Improving a minibinder for a Sphingomonas Mor domain protein

The target is a Mor transcription activator domain-containing protein from Sphingomonas.

Target sequence: MRTRHAPDLVELIGEAAFVRLAEAFGGTRLYIPSKLDPDHEIVEAVGKDAAILLVERLAPDVIKVPLAREIRARHYRARNWSNARIARALQITESGVEKLFRRVPDDAKSSPQLDMFR

Starting binder: SEAERRQREAEYLMERMAEVSRLFEEAKRRAARRGSGGLEEVKREHDELLKEFNRFLTKYRKGEVEEFDEQVRDLKRKMRNLKRALKRLLRELQ

Predicted structure:
Amino acid sequence: MRTRHAPDLVELIGEAAFVRLAEAFGGTRLYIPSKLDPDHEIVEAVGKDAAILLVERLAPDVIKVPLAREIRARHYRARNWSNARIARALQITESGVEKLFRRVPDDAKSSPQLDMFR
Amino acid sequence: SEAERRQREAEYLMERMAEVSRLFEEAKRRAARRGSGGLEEVKREHDELLKEFNRFLTKYRKGEVEEFDEQVRDLKRKMRNLKRALKRLLRELQ
């Protein structure tokens, strides 16, 4: 099994397709077959173009799809989704969504303490 | 739990199917390099097995787990048989 980093998958298939992938398979192991039928669940989830890229670059393989809650939350908010809608999509509470968006105090620059708030 | 057991079995099959597919890809590369034919039967078997496995995964993800253990046993047998045939073929195509 290969764990794929979320930024690598975003680079490979684009943010929109990656969000679809994480919505359908996040937190699970996903088998990437060497050949996809048009009605395959991967094609249904991410679309034909993204599915072809996954096959060409990764198949045959098993990958762990990240939950990617932080990337997904930002993607949804950029599309003006409410906290309630984001919470339902991520399967967390609205309080959990607020925590995802909560900013640390802005003291900027190369402070080592900034890293520990991640 | 029974759900965790089924998950482990499905993940095991995923790795076995990927292994079989990698062997088939290697056999294709060797046959092409040598100008050899003779892959038609293993290609048919691989493609049929891959379709069967993809349908199994679709049912599993939908929670349709009637006959799960029987399907796992059948897929394991087919994967083992095809793996053995592919390893034999790879030795012939060295």

All structures and binding effects described here are predicted by computer, not measured in a laboratory.

The first step applies E15D/R22F to the binder's first helix. E15 hydrogen-bonds to the backbone of target M1 and touches V62, while R22 lies against target P60. The pair comes out behind in the prediction. D15 trades its contacts for a salt bridge with target R29, and F22 only grazes P60, so either could be responsible. The starting design remains the running best.

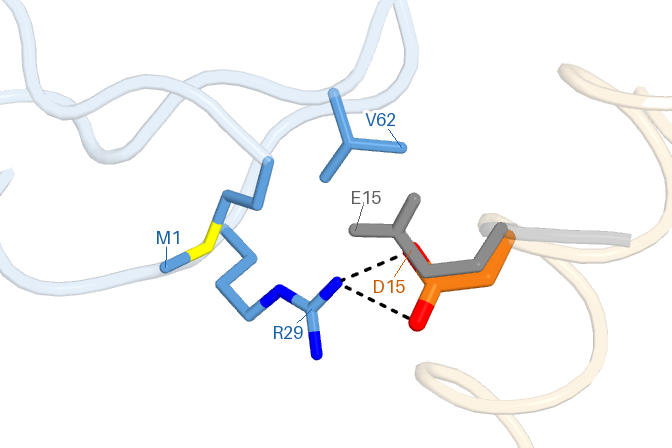
E15D near target M1, R29 and V62, with the old side chain gray, the new one orange and target residues blue. Each close-up shows one of several predicted models, with close polar atoms joined by dashes; some don't hold up in repeat predictions, and the text doesn't count them.

Next comes Q7A/S21L. Q7 has no lasting contact with the target, and S21 touches target P60. The result is a large predicted loss, and the variant cannot be placed reliably on the target, leaving no contacts to explain it.

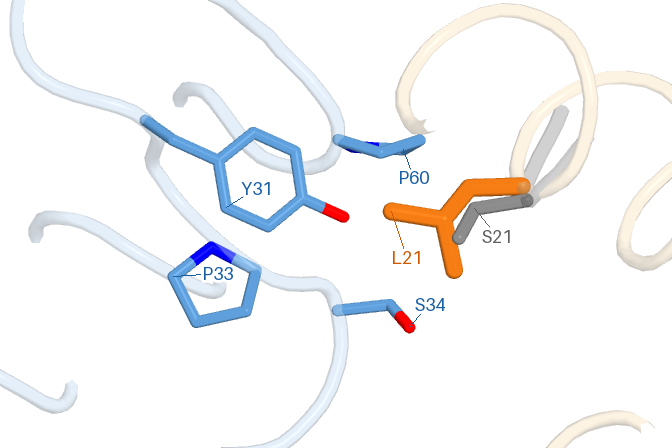
S21L, overlaid on the earlier design's pose, with target Y31, P33, S34 and P60.

E11D/M17Y alters a salt bridge to target R29 and a contact with target Y31. It scores far below the running best, again without a trustworthy binding arrangement. Aspartate may be too short or tyrosine too bulky.

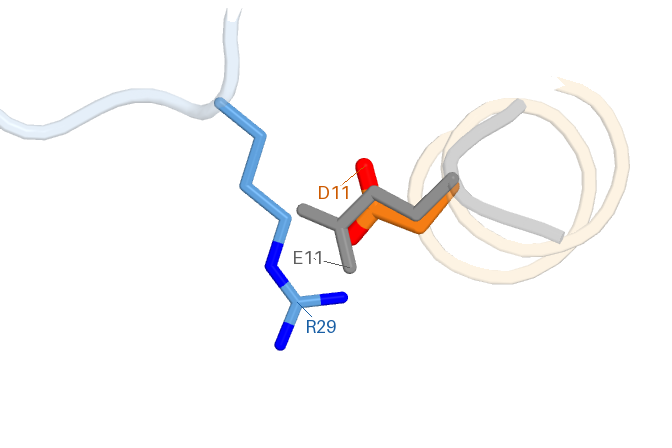
E11D beside target R29.

In E25I/N54L, binder E25 only brushes target S34, while N54, on the second helix, hydrogen-bonds to target H40. The pair is predicted to be neutral and is not kept. I25 reaches target P60 and L54 meets Y31 and P33, perhaps offsetting the lost hydrogen bond and binder L50's lost contacts with Y31 and K35.

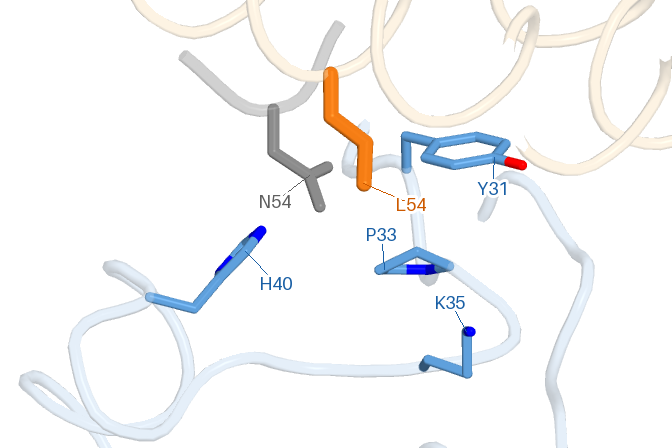
N54L with target Y31, P33, K35 and H40.

N54E alone puts a charge on the partner of target H40. It is a poorer predicted binder. E54 touches target P33 instead of H40, and binder M14 and L50 lose contacts, although A18 gains one. An acid may be unwelcome close to the target's D37, D39 and E41.

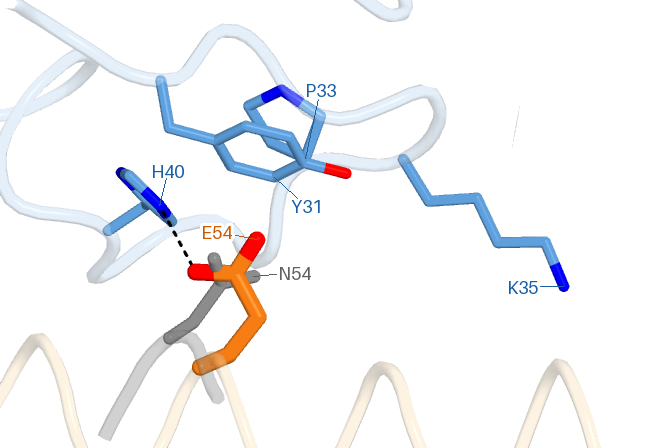
N54E with target Y31, P33, K35 and H40.

R22L/N54L replaces the residues facing target P60 and H40. This is predicted to be deleterious. L22 still touches P60, and L54 again moves to Y31 and P33. Since N54L also appeared in a neutral pair, losing the arginine may be the cost, though I25 could have compensated there.

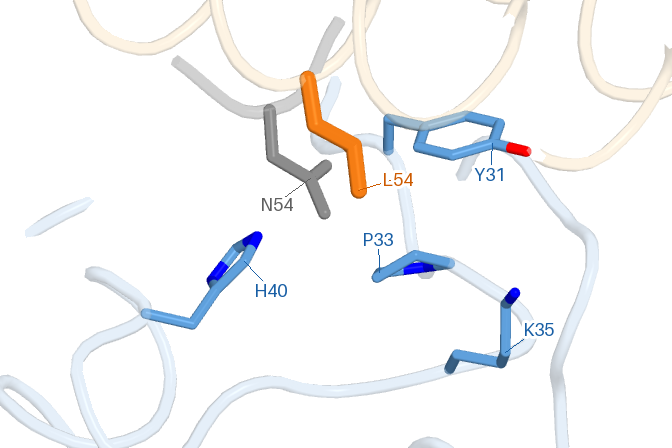
N54L beside target Y31, P33, K35 and H40.

A18V enlarges an alanine that sits just at the edge of contact with target Y31, P60, D61 and V62. It brings a large predicted gain and becomes the running best. V18 rests firmly against Y31, P60 and D61, so its extra methyl groups probably fill a gap that alanine left open.

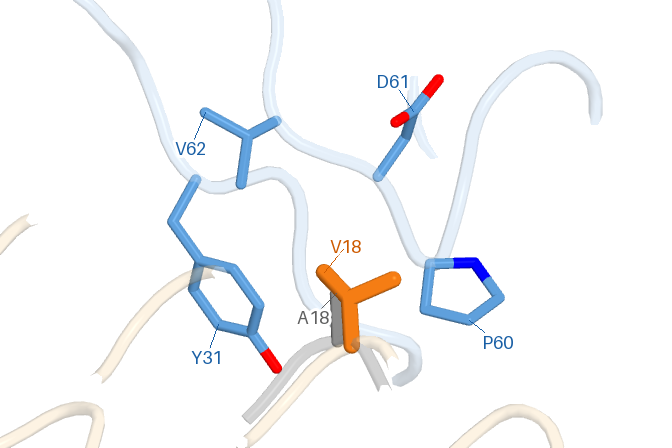
A18V among target Y31, P60, D61 and V62.

On this new background comes N54H/L57K. N54 now touches target P33 and H40, and L57 lies against Y31. The variant falls far behind in the prediction, with no dependable placement. Burying a lysine's charge beside Y31 could be costly, but the histidine may also contribute.

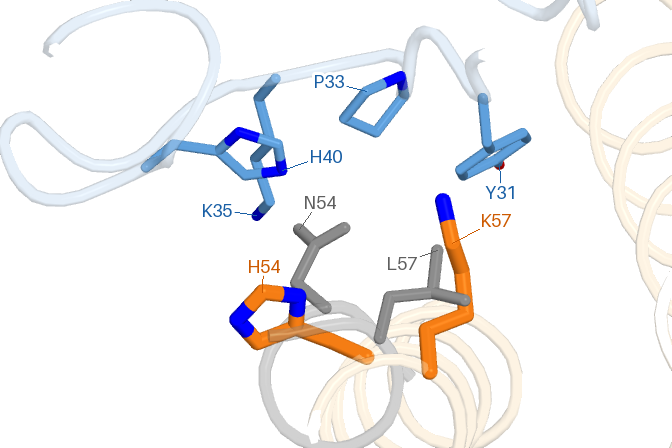
N54H/L57K with target Y31, P33, K35 and H40.

M14W/N54Y puts aromatic rings where M14 meets target Y31 and V62 and where N54 meets P33 and H40. It is a much poorer predicted binder, and its position on the target is uncertain. Either ring might crowd the interface.

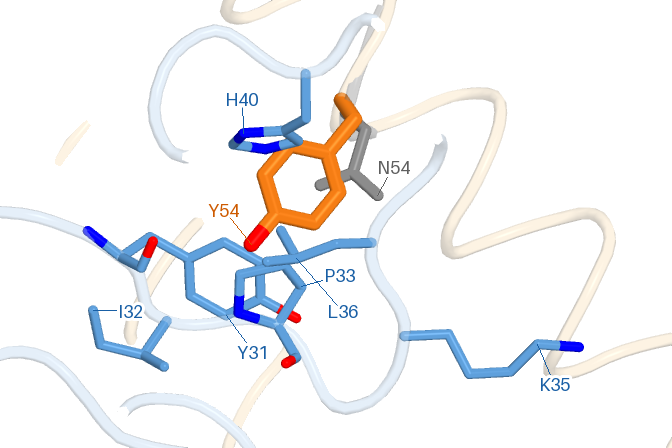
N54Y, overlaid on the earlier design's pose, with target Y31, I32, P33, K35, L36 and H40.

H46L/L50N changes H46, which makes no regular target contact, and L50, which touches target Y31 and K35. The pair comes out ahead in the prediction and is carried forward. N50 hydrogen-bonds to Y31, while binder M14 gains contact with target R29 and binder K51 with target D37. A polar partner plausibly suits the tyrosine's hydroxyl, though L46, still away from the target, might help by stabilizing the binder.

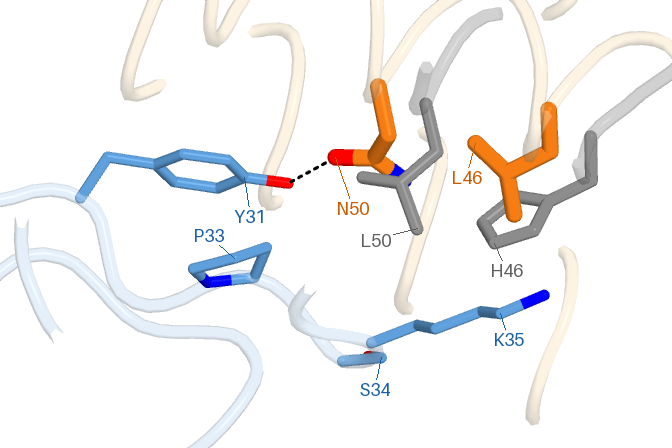
H46L/L50N with target Y31, P33, S34 and K35.

The next step is S21W/T58K, where S21 touches target P60 and T58 skims target E41. It is predicted to be beneficial and becomes the running best. W21 hydrogen-bonds to target Y31 and spreads across P33, S34, K35 and P60, while K58 forms a salt bridge with target E44. Binder N50 also gains a hydrogen bond to the K35 backbone. Either change could drive the gain, and the fit of tryptophan suggests that size alone did not sink the earlier S21L pair.

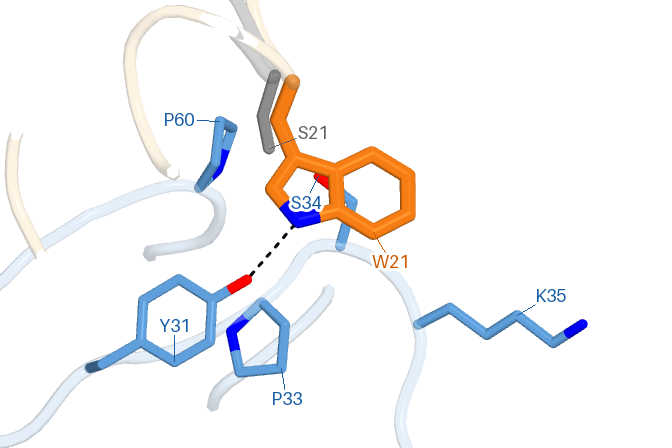
S21W with target Y31, P33, S34, K35 and P60.

M14I/N54H revisits M14, which spans target R29, Y31 and V62, and N54, which hydrogen-bonds to target H40. The predicted loss is large. I14 no longer reaches R29, and although H54 keeps the H40 bond, binder N50 loses its bond to Y31 and K58 its salt bridge. Both pairs containing H54 fare badly, but neither isolates it.

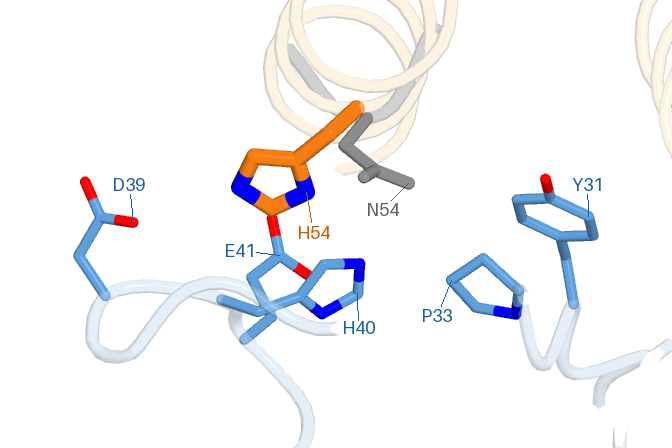
N54H with target Y31, P33, D39, H40 and E41.

R61Y replaces a binder arginine that lies against target F25 and forms a salt bridge with target E41. It scores below the running best. Y61 keeps the F25 contact and hydrogen-bonds to the backbone of target R29, which apparently does not repay the lost charge pair.

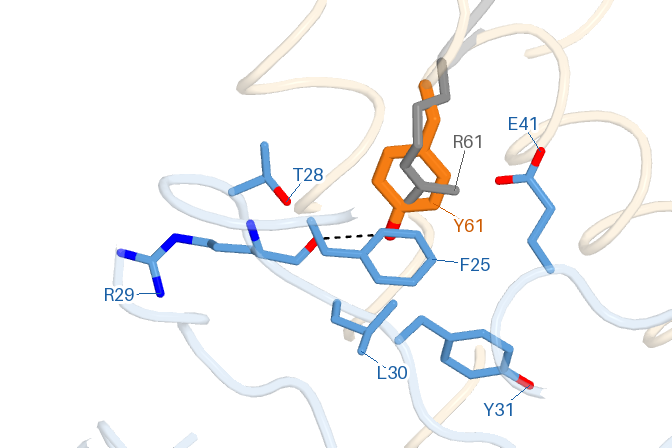
R61Y with target F25, T28, R29, L30, Y31 and E41.

In M17L/E25T, M17 touches target Y31 and E25 barely reaches target S34. The outcome is a predicted loss. L17 still meets Y31 and T25 has no regular contact, but binder W21 slips away from Y31 and P33. The branched leucine may support the tryptophan less well, though T25 cannot be excluded.

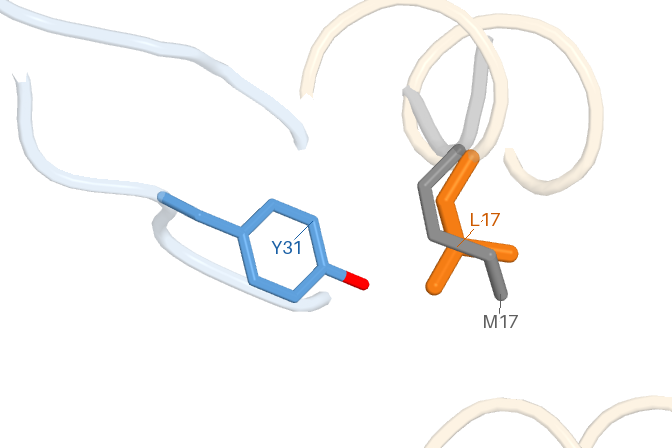
M17L beside target Y31.

N54S shortens the side chain that rests on and hydrogen-bonds to target H40. The prediction is essentially unchanged, and N54 stays. Serine keeps the hydrogen bond without the close packing, suggesting that a small polar group is enough here.

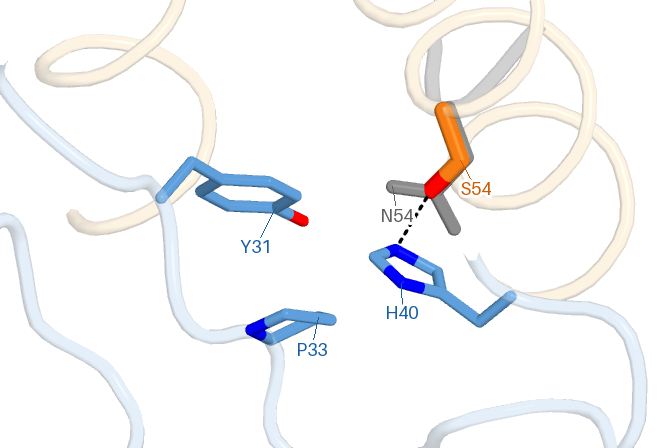
N54S with target Y31, P33 and H40.

K58R swaps the positive residue paired with target E44. It scores level with the running best and is not adopted. R58 keeps the salt bridge, touches target E41 and hydrogen-bonds to the backbone of D39. The shared charge seems to matter more than these additions.

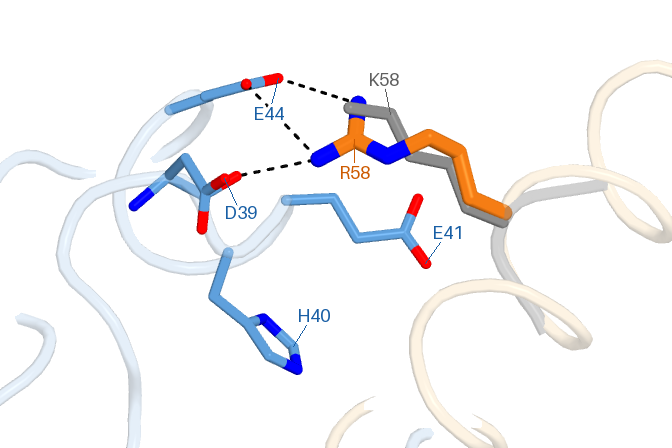
K58R with target D39, H40, E41 and E44.

E25G removes the binder side chain that grazes target S34. It too is predicted to be neutral, and E25 is retained. G25 has no lasting target contact, consistent with a position that contributes little.

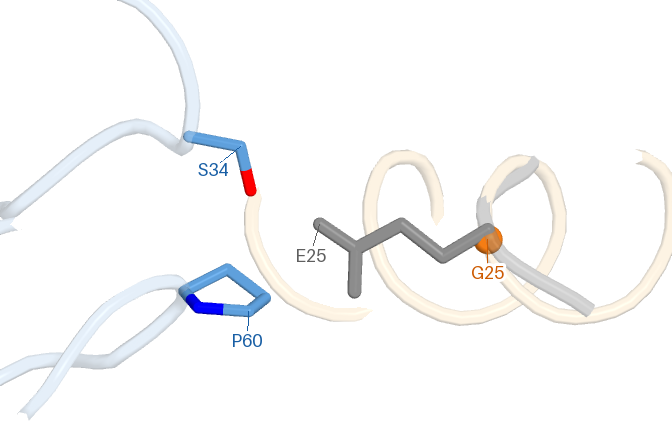
E25G near target S34 and P60.

E11R/N54P changes the salt bridge to target R29 and the hydrogen bond to target H40. It comes out far behind in the prediction. R11 puts a positive charge next to R29, P54 touches H40 without bonding, and binder W21 loses Y31 and P33. Charge repulsion and proline's distortion of the helix are both plausible causes.

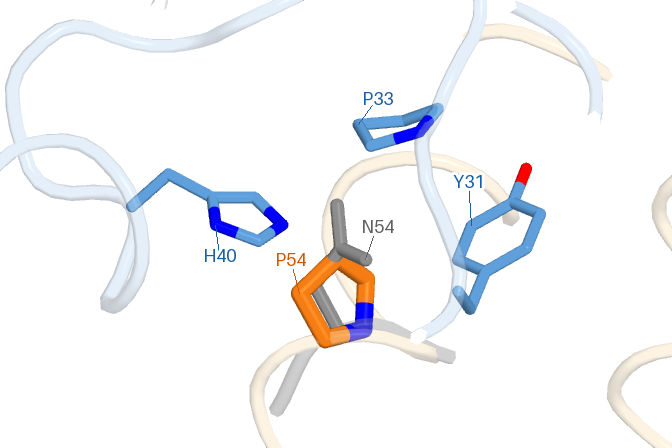
N54P with target Y31, P33 and H40.

The best design overall carries A18V/S21W/H46L/L50N/T58K. It is a far better predicted binder than the start, and its interface is modelled with confidence.

Final binder: SEAERRQREAEYLMERMVEVWRLFEEAKRRAARRGSGGLEEVKRELDELNKEFNRFLKKYRKGEVEEFDEQVRDLKRKMRNLKRALKRLLRELQ

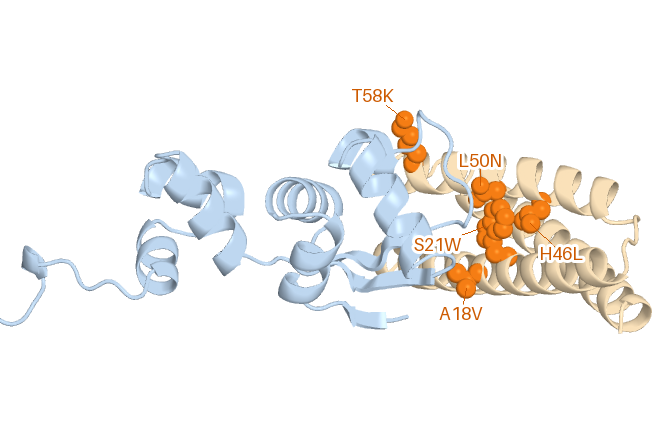
The final complex, with the target pale blue, the binder pale orange and side chains that differ from the start as orange spheres.

The predictions favor a binder that surrounds target Y31. Binder M14, M17, V18, F53 and L57 supply nonpolar contact, while W21 and N50 offer hydrogen bonds. A compact hydrophobic side chain at position 18 has the clearest support, as the only gain from a single change. Tryptophan at 21, covering the target's P33 to K35 loop and P60, and asparagine at 50 each arrived with a second change, so their individual worth is less certain.

Around that center, the predictions favor complementary charges: binder E11 for target R29, R61 for target E41, and lysine or arginine at 58 for target E44. Binder position 54 does well with asparagine or serine facing target H40, and position 25 appears tolerant. They disfavor glutamate at 54 and tyrosine in place of R61. On the weaker evidence of paired changes, they also argue against rings at 54, a charge at 57, and replacing E11, M14, E15, M17 or R22.